User: How can an antibody grip a site that sets water-avoiding leucines and valine beside charged arginines? The target is a MerR HTH family regulatory protein.

Target sequence: MGLEGKAGEVAGPDARLVPTGLAALAAGVSAATIRKWASRGKIKRFGTPRRALYDLNELMLLIDDEGASR

Starting antibody Fv: VH: QITLKESGPTLVKPTQTLTLTCTFSGFSLSTDIVAVSWIRQPPGKALEWLASIYYFGLKVNNPSLKSRLTVTKDTSKNQVVLTMTNMDPVDTATYYCARENLDPTPDDDSMIWGQGTLVTVSS VL: DIQMTQSPSSLSTSVGDRVTITCRASQDVYNQLAWYQQKPGKAPKLLIYAASSLGSGVASRFSGSGSGTDFTFTISSLQPEDVATYFCQQEEYFPYTFGQGTKLEIK

Model: It has to cover nonpolar surface while giving polar groups partners for the water they lose. Every structure and outcome here comes from computational prediction, with no experimental confirmation. Binder residues carry VH or VL, numbered sequentially along each chain; all others belong to the target.

User: In CDR-L3, VL Glu91 only grazes the target's Arg51. What is the expected binding outcome of VL Glu91→Leu?

Model: Probably improved binding, and this becomes the current lead. The leucine's backbone hydrogen-bonds to Arg51, as does VL Gln32, though VL Glu92 loses contact with Thr20 and Ala31. Removing a poorly paired carboxylate may make this spot easier to bury.

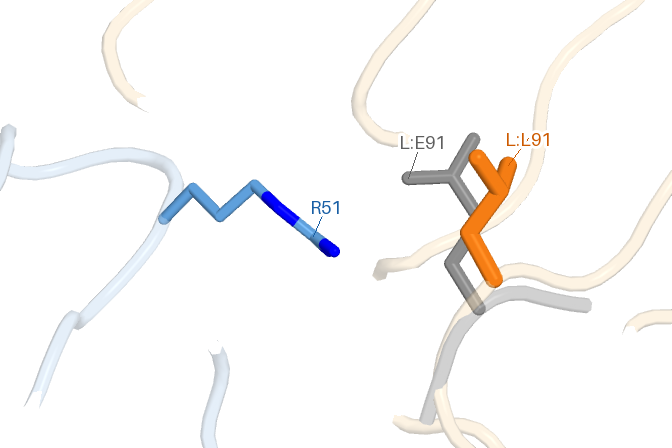
VL Glu91→Leu beside Arg51, with the old side chain gray, the new one orange and the target's residues blue. Here and below, any dashes link polar atoms that lie close in one sampled model; some don't hold up in repeat predictions, and the text doesn't count them.

User: VH Tyr55, in CDR-H2, hydrogen-bonds to the backbone of Ala15 and Leu17. Can VH Tyr55→Trp be regarded as beneficial for engaging the target?

Model: No, it is predicted to be detrimental. Tryptophan lies against Ala15, Arg16 and Leu17 without those bonds, and VL Gln32 and VL Leu91 lose theirs to Arg51. Added packing apparently cannot replace the polar fit.

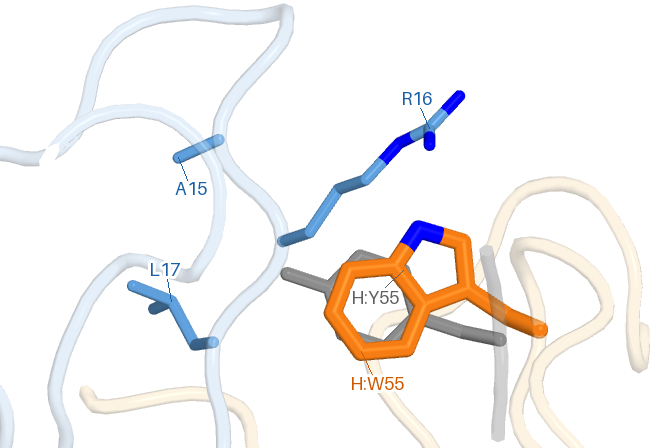
VH Tyr55→Trp with Ala15, Arg16 and Leu17.

User: Would you keep or drop VH Tyr55→Gly, at that same backbone-binding tyrosine?

Model: Drop it; predicted binding suffers greatly. Glycine makes no lasting target contact, presumably because it has no side chain to reach the loop.

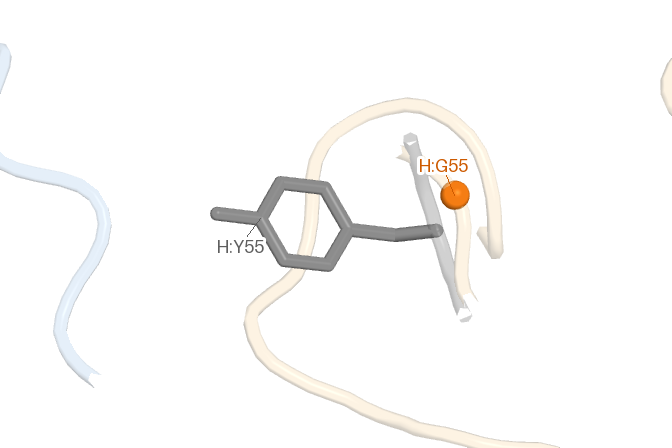
VH Tyr55→Gly, with the old binder overlaid on the new pose and no target residue near enough to draw.

User: VL Ala50, in CDR-L2, rests against Arg50. What is expected from VL Ala50→Asp?

Model: Probably unchanged binding, so the current lead stays. Aspartate gains a salt bridge to Arg51 and a backbone hydrogen bond to Arg50, but VH Glu100 and VL Gln32 lose their bonds to Arg51. The arginine seems merely to swap partners.

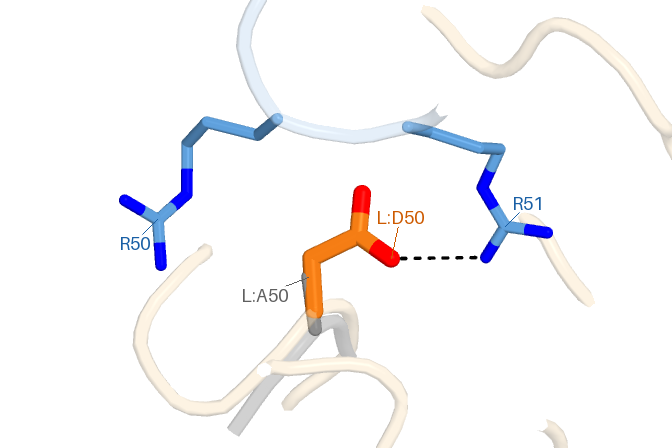
VL Ala50→Asp with Arg50 and Arg51.

User: VL Gln32, in CDR-L1, hydrogen-bonds to the Arg50 backbone and both bonds to and lies against Arg51. Is VL Gln32→Asp beneficial?

Model: No, it is predicted to be strongly detrimental. No reliable bound arrangement emerges, so the cause is uncertain. Aspartate is shorter and lacks glutamine's hydrogen-bond donor, which may outweigh its attraction to arginine.

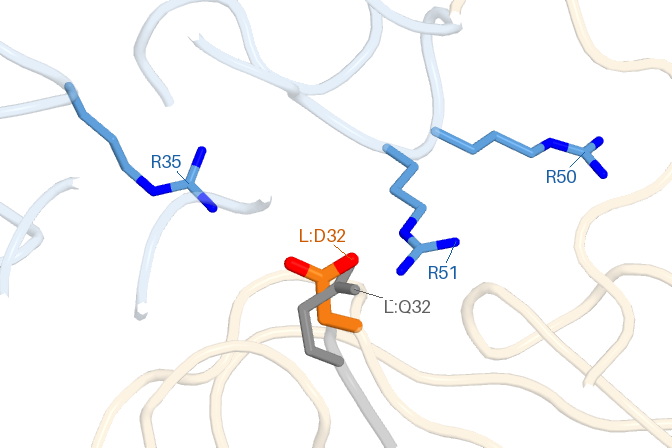
VL Gln32→Asp with Arg35, Arg50 and Arg51.

User: VL Leu91 bonds to Arg51 through its backbone. Would you keep VL Leu91→Tyr?

Model: Either way; predicted binding hardly shifts, and leucine stays. Tyrosine leans on Arg51 in place of that bond. Since both residues serve, the earlier gain may owe more to losing glutamate than to leucine's shape.

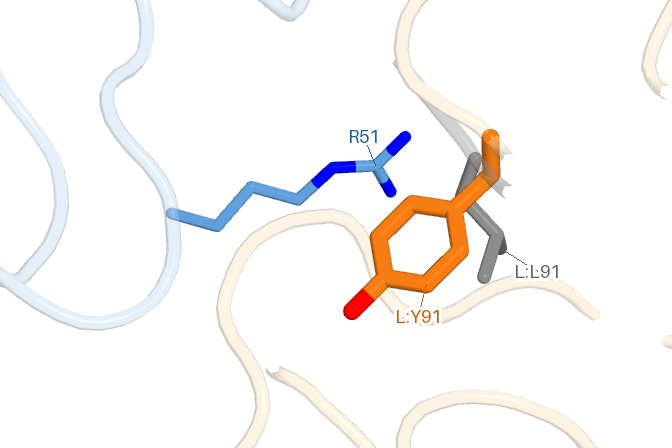
VL Leu91→Tyr beside Arg51.

User: VH Ser110, in CDR-H3, has no stable target contact. What outcome is expected for VH Ser110→Phe?

Model: Probably improved binding, and the mutation joins the current lead. The ring settles against Arg51, plausibly because an aromatic face suits arginine's flat, charged end and hydrocarbon stem.

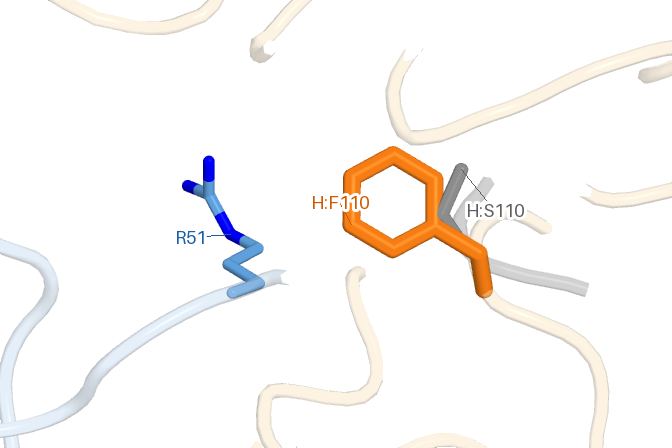
VH Ser110→Phe beside Arg51.

User: VH Asp103, also in CDR-H3, just brushes Gly47 and Thr48. Can VH Asp103→Tyr be regarded as beneficial?

Model: Yes, it is predicted to help, and it is carried forward. Tyrosine contacts Leu17, Gly47 and Leu53 and hydrogen-bonds to the Gly47 backbone. A ring with a polar tip likely suits this largely nonpolar patch better than a short acid.

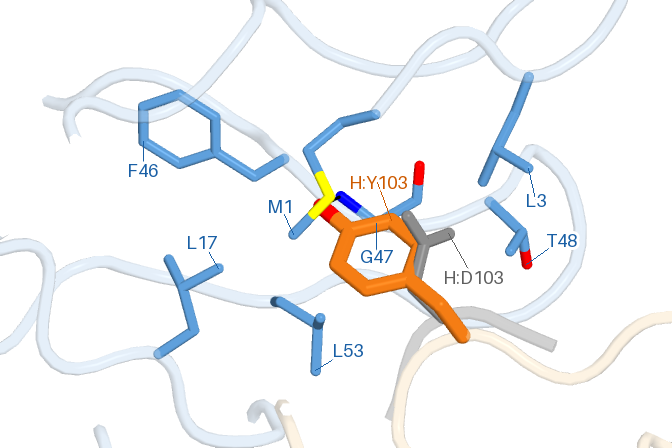
VH Asp103→Tyr with target residues including Leu17, Gly47, Thr48 and Leu53.

User: VL Ser53, in CDR-L2, scarcely reaches Arg50. Would you keep or drop VL Ser53→Gly?

Model: Either way; modelled binding is about level, so serine stays. Glycine is equally marginal, while VL Tyr49 gains contact with Arg50 and VL Ala50 loses its backbone bond there. The serine hydroxyl seems dispensable.

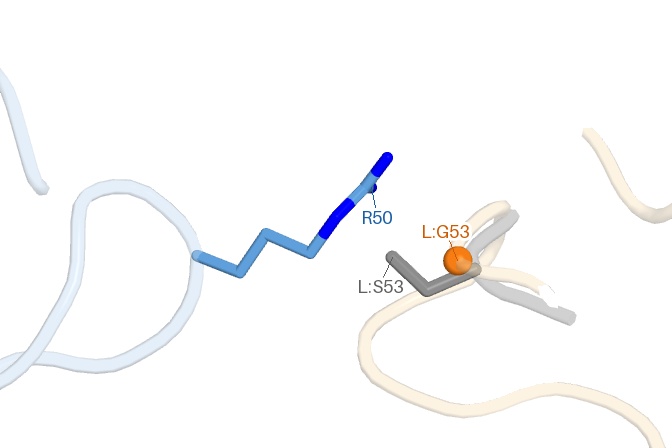
VL Ser53→Gly beside Arg50.

User: Neighboring VL Ser52 hydrogen-bonds to Arg50. What is the expected outcome of VL Ser52→Asp?

Model: Probably unchanged binding, and it is not adopted. A salt bridge replaces the hydrogen bond, but the cost of stripping water from the charges may cancel the attraction.

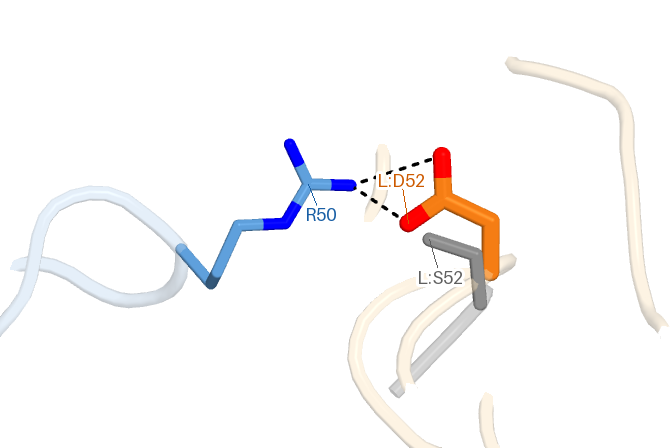
VL Ser52→Asp beside Arg50.

User: Back at VL Ser53, on the fringe of Arg50, is VL Ser53→Thr beneficial?

Model: No, it is predicted to be inconsequential, and serine remains. Threonine also only skims Arg50, so its extra methyl group apparently finds little to cover.

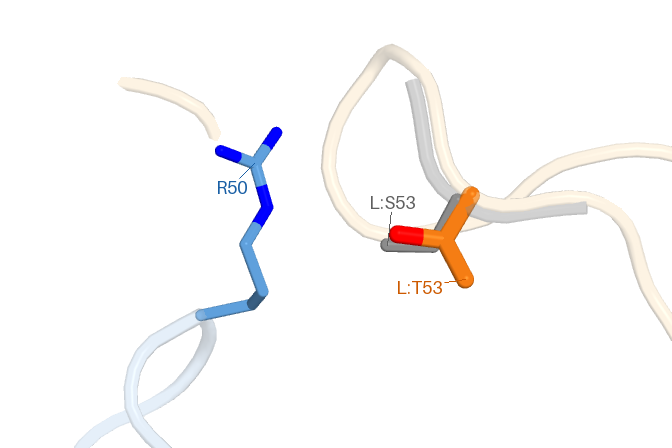
VL Ser53→Thr beside Arg50.

User: Would you keep VL Ser52→Pro, at the serine that hydrogen-bonds to Arg50?

Model: Either way; computed binding barely moves, and the current lead stands. Proline rests on Arg50, while both the serine's bond and that of the VL Ala50 backbone disappear. Those bonds may be worth little, or packing may compensate.

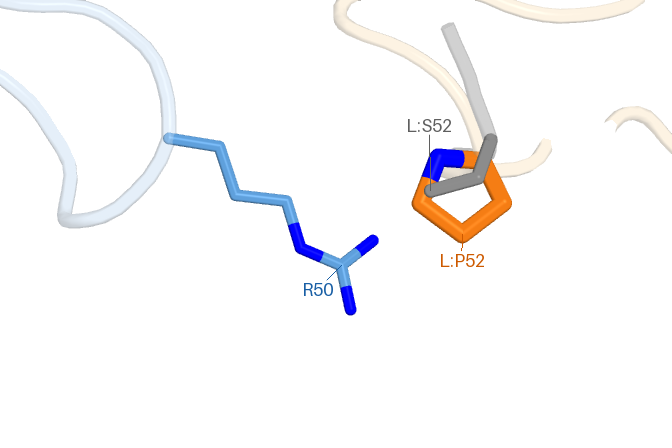
VL Ser52→Pro beside Arg50.

User: VL Asn31, in CDR-L1, hydrogen-bonds to the Arg50 backbone. What is expected in the trial of VL Asn31→Trp?

Model: Probably unchanged binding, so asparagine stays. Tryptophan trades that bond for contact with Met1 and Arg50, while VH Phe110 leaves Arg51 and VL Glu92 loses its backbone bond to Gly21. Gains and losses plausibly balance.

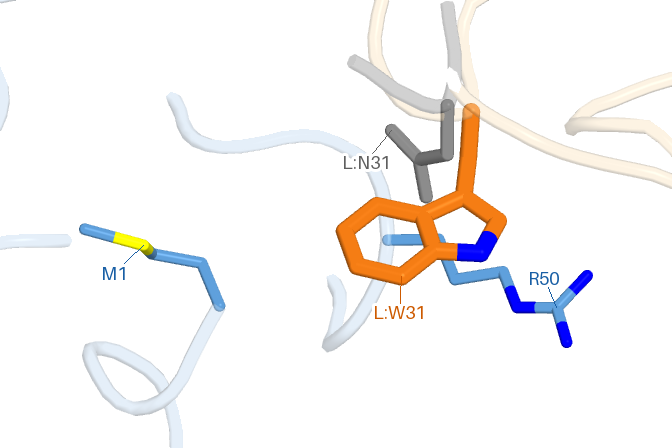
VL Asn31→Trp with Met1 and Arg50.

User: VL Tyr93, in CDR-L3, sits against Ala31 on a target helix. Does VL Tyr93→Asp benefit engagement?

Model: No, it is predicted to make little difference and is left out. Aspartate hardly reaches Gly21 and Ala31, while VH Val60 picks up Leu25. The ring's contact seems to be minor.

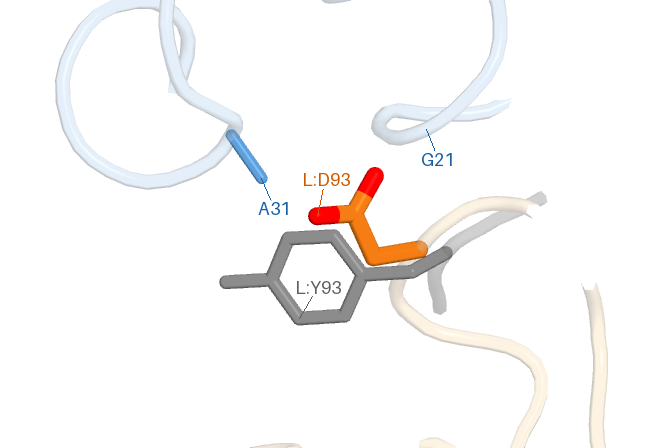
VL Tyr93→Asp with Gly21 and Ala31.

User: Returning to VH Tyr55 and its bonds to the Ala15 and Leu17 backbone, would you keep VH Tyr55→His?

Model: Drop it; predicted binding suffers. Histidine keeps the Leu17 bond and touches Arg16 but misses Ala15. Tyrosine's reach and hydroxyl probably give a fit that histidine, tryptophan and glycine cannot match.

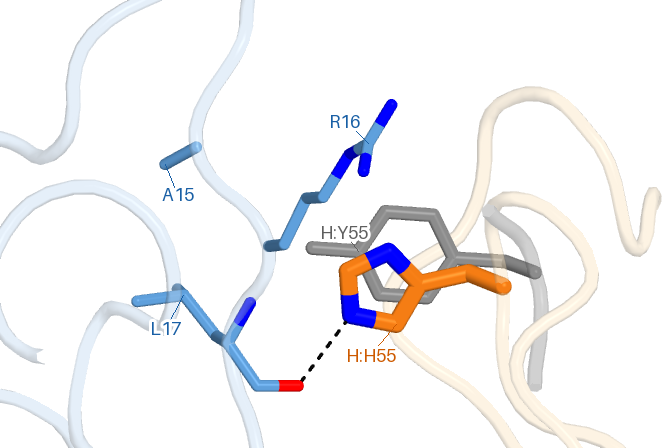
VH Tyr55→His with Ala15, Arg16 and Leu17.

User: VL Glu92, in CDR-L3, forms a salt bridge with Arg35 and a backbone-to-backbone bond with Gly21. What is the expected outcome of VL Glu92→Asn?

Model: Probably unchanged binding, so glutamate stays. Asparagine replaces both interactions with a hydrogen bond to Arg35, suggesting that a neutral polar partner suffices.

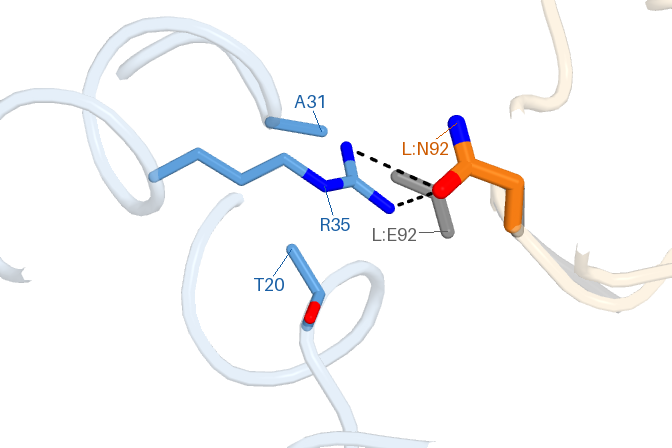
VL Glu92→Asn with Thr20, Ala31 and Arg35.

User: Which design ranks best overall?

Model: The one combining VL Glu91→Leu with VH Asp103→Tyr/Ser110→Phe. Its predicted binding is far better than the start's, and its interface is modelled with confidence.

Its sequence: VH: QITLKESGPTLVKPTQTLTLTCTFSGFSLSTDIVAVSWIRQPPGKALEWLASIYYFGLKVNNPSLKSRLTVTKDTSKNQVVLTMTNMDPVDTATYYCARENLYPTPDDDFMIWGQGTLVTVSS VL: DIQMTQSPSSLSTSVGDRVTITCRASQDVYNQLAWYQQKPGKAPKLLIYAASSLGSGVASRFSGSGSGTDFTFTISSLQPEDVATYFCQQLEYFPYTFGQGTKLEIK

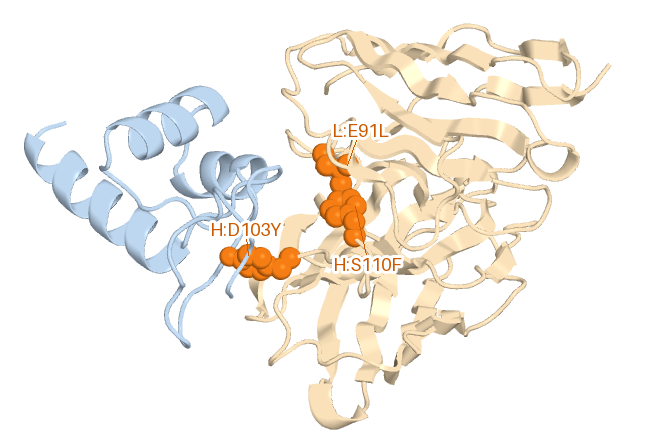
The whole complex, target pale blue and binder pale orange, with VL Leu91, VH Tyr103 and VH Phe110 as orange spheres.

User: What does this target want from a binder?

Model: The predictions favor tyrosines at VH 55 and VH 103, hydrogen-bonding to target loop backbone. Around Arg51, they favor phenylalanine at VH 110, glutamine at VL 32 and an uncharged leucine or tyrosine at VL 91. VH Glu100 supplies a salt bridge there, and VH Tyr54, VH Phe56 and VH Leu58 cover the nonpolar patch around Val18 and Leu22, though no trial tests those positions.

VL positions 31, 50, 52, 53, 92 and 93 tolerate the mutations tried without predicted gain. The predictions argue against replacing VH Tyr55, and against adding acids simply because arginines are near: aspartate brings no advantage at VL 50 or VL 52 and a large penalty at VL 32.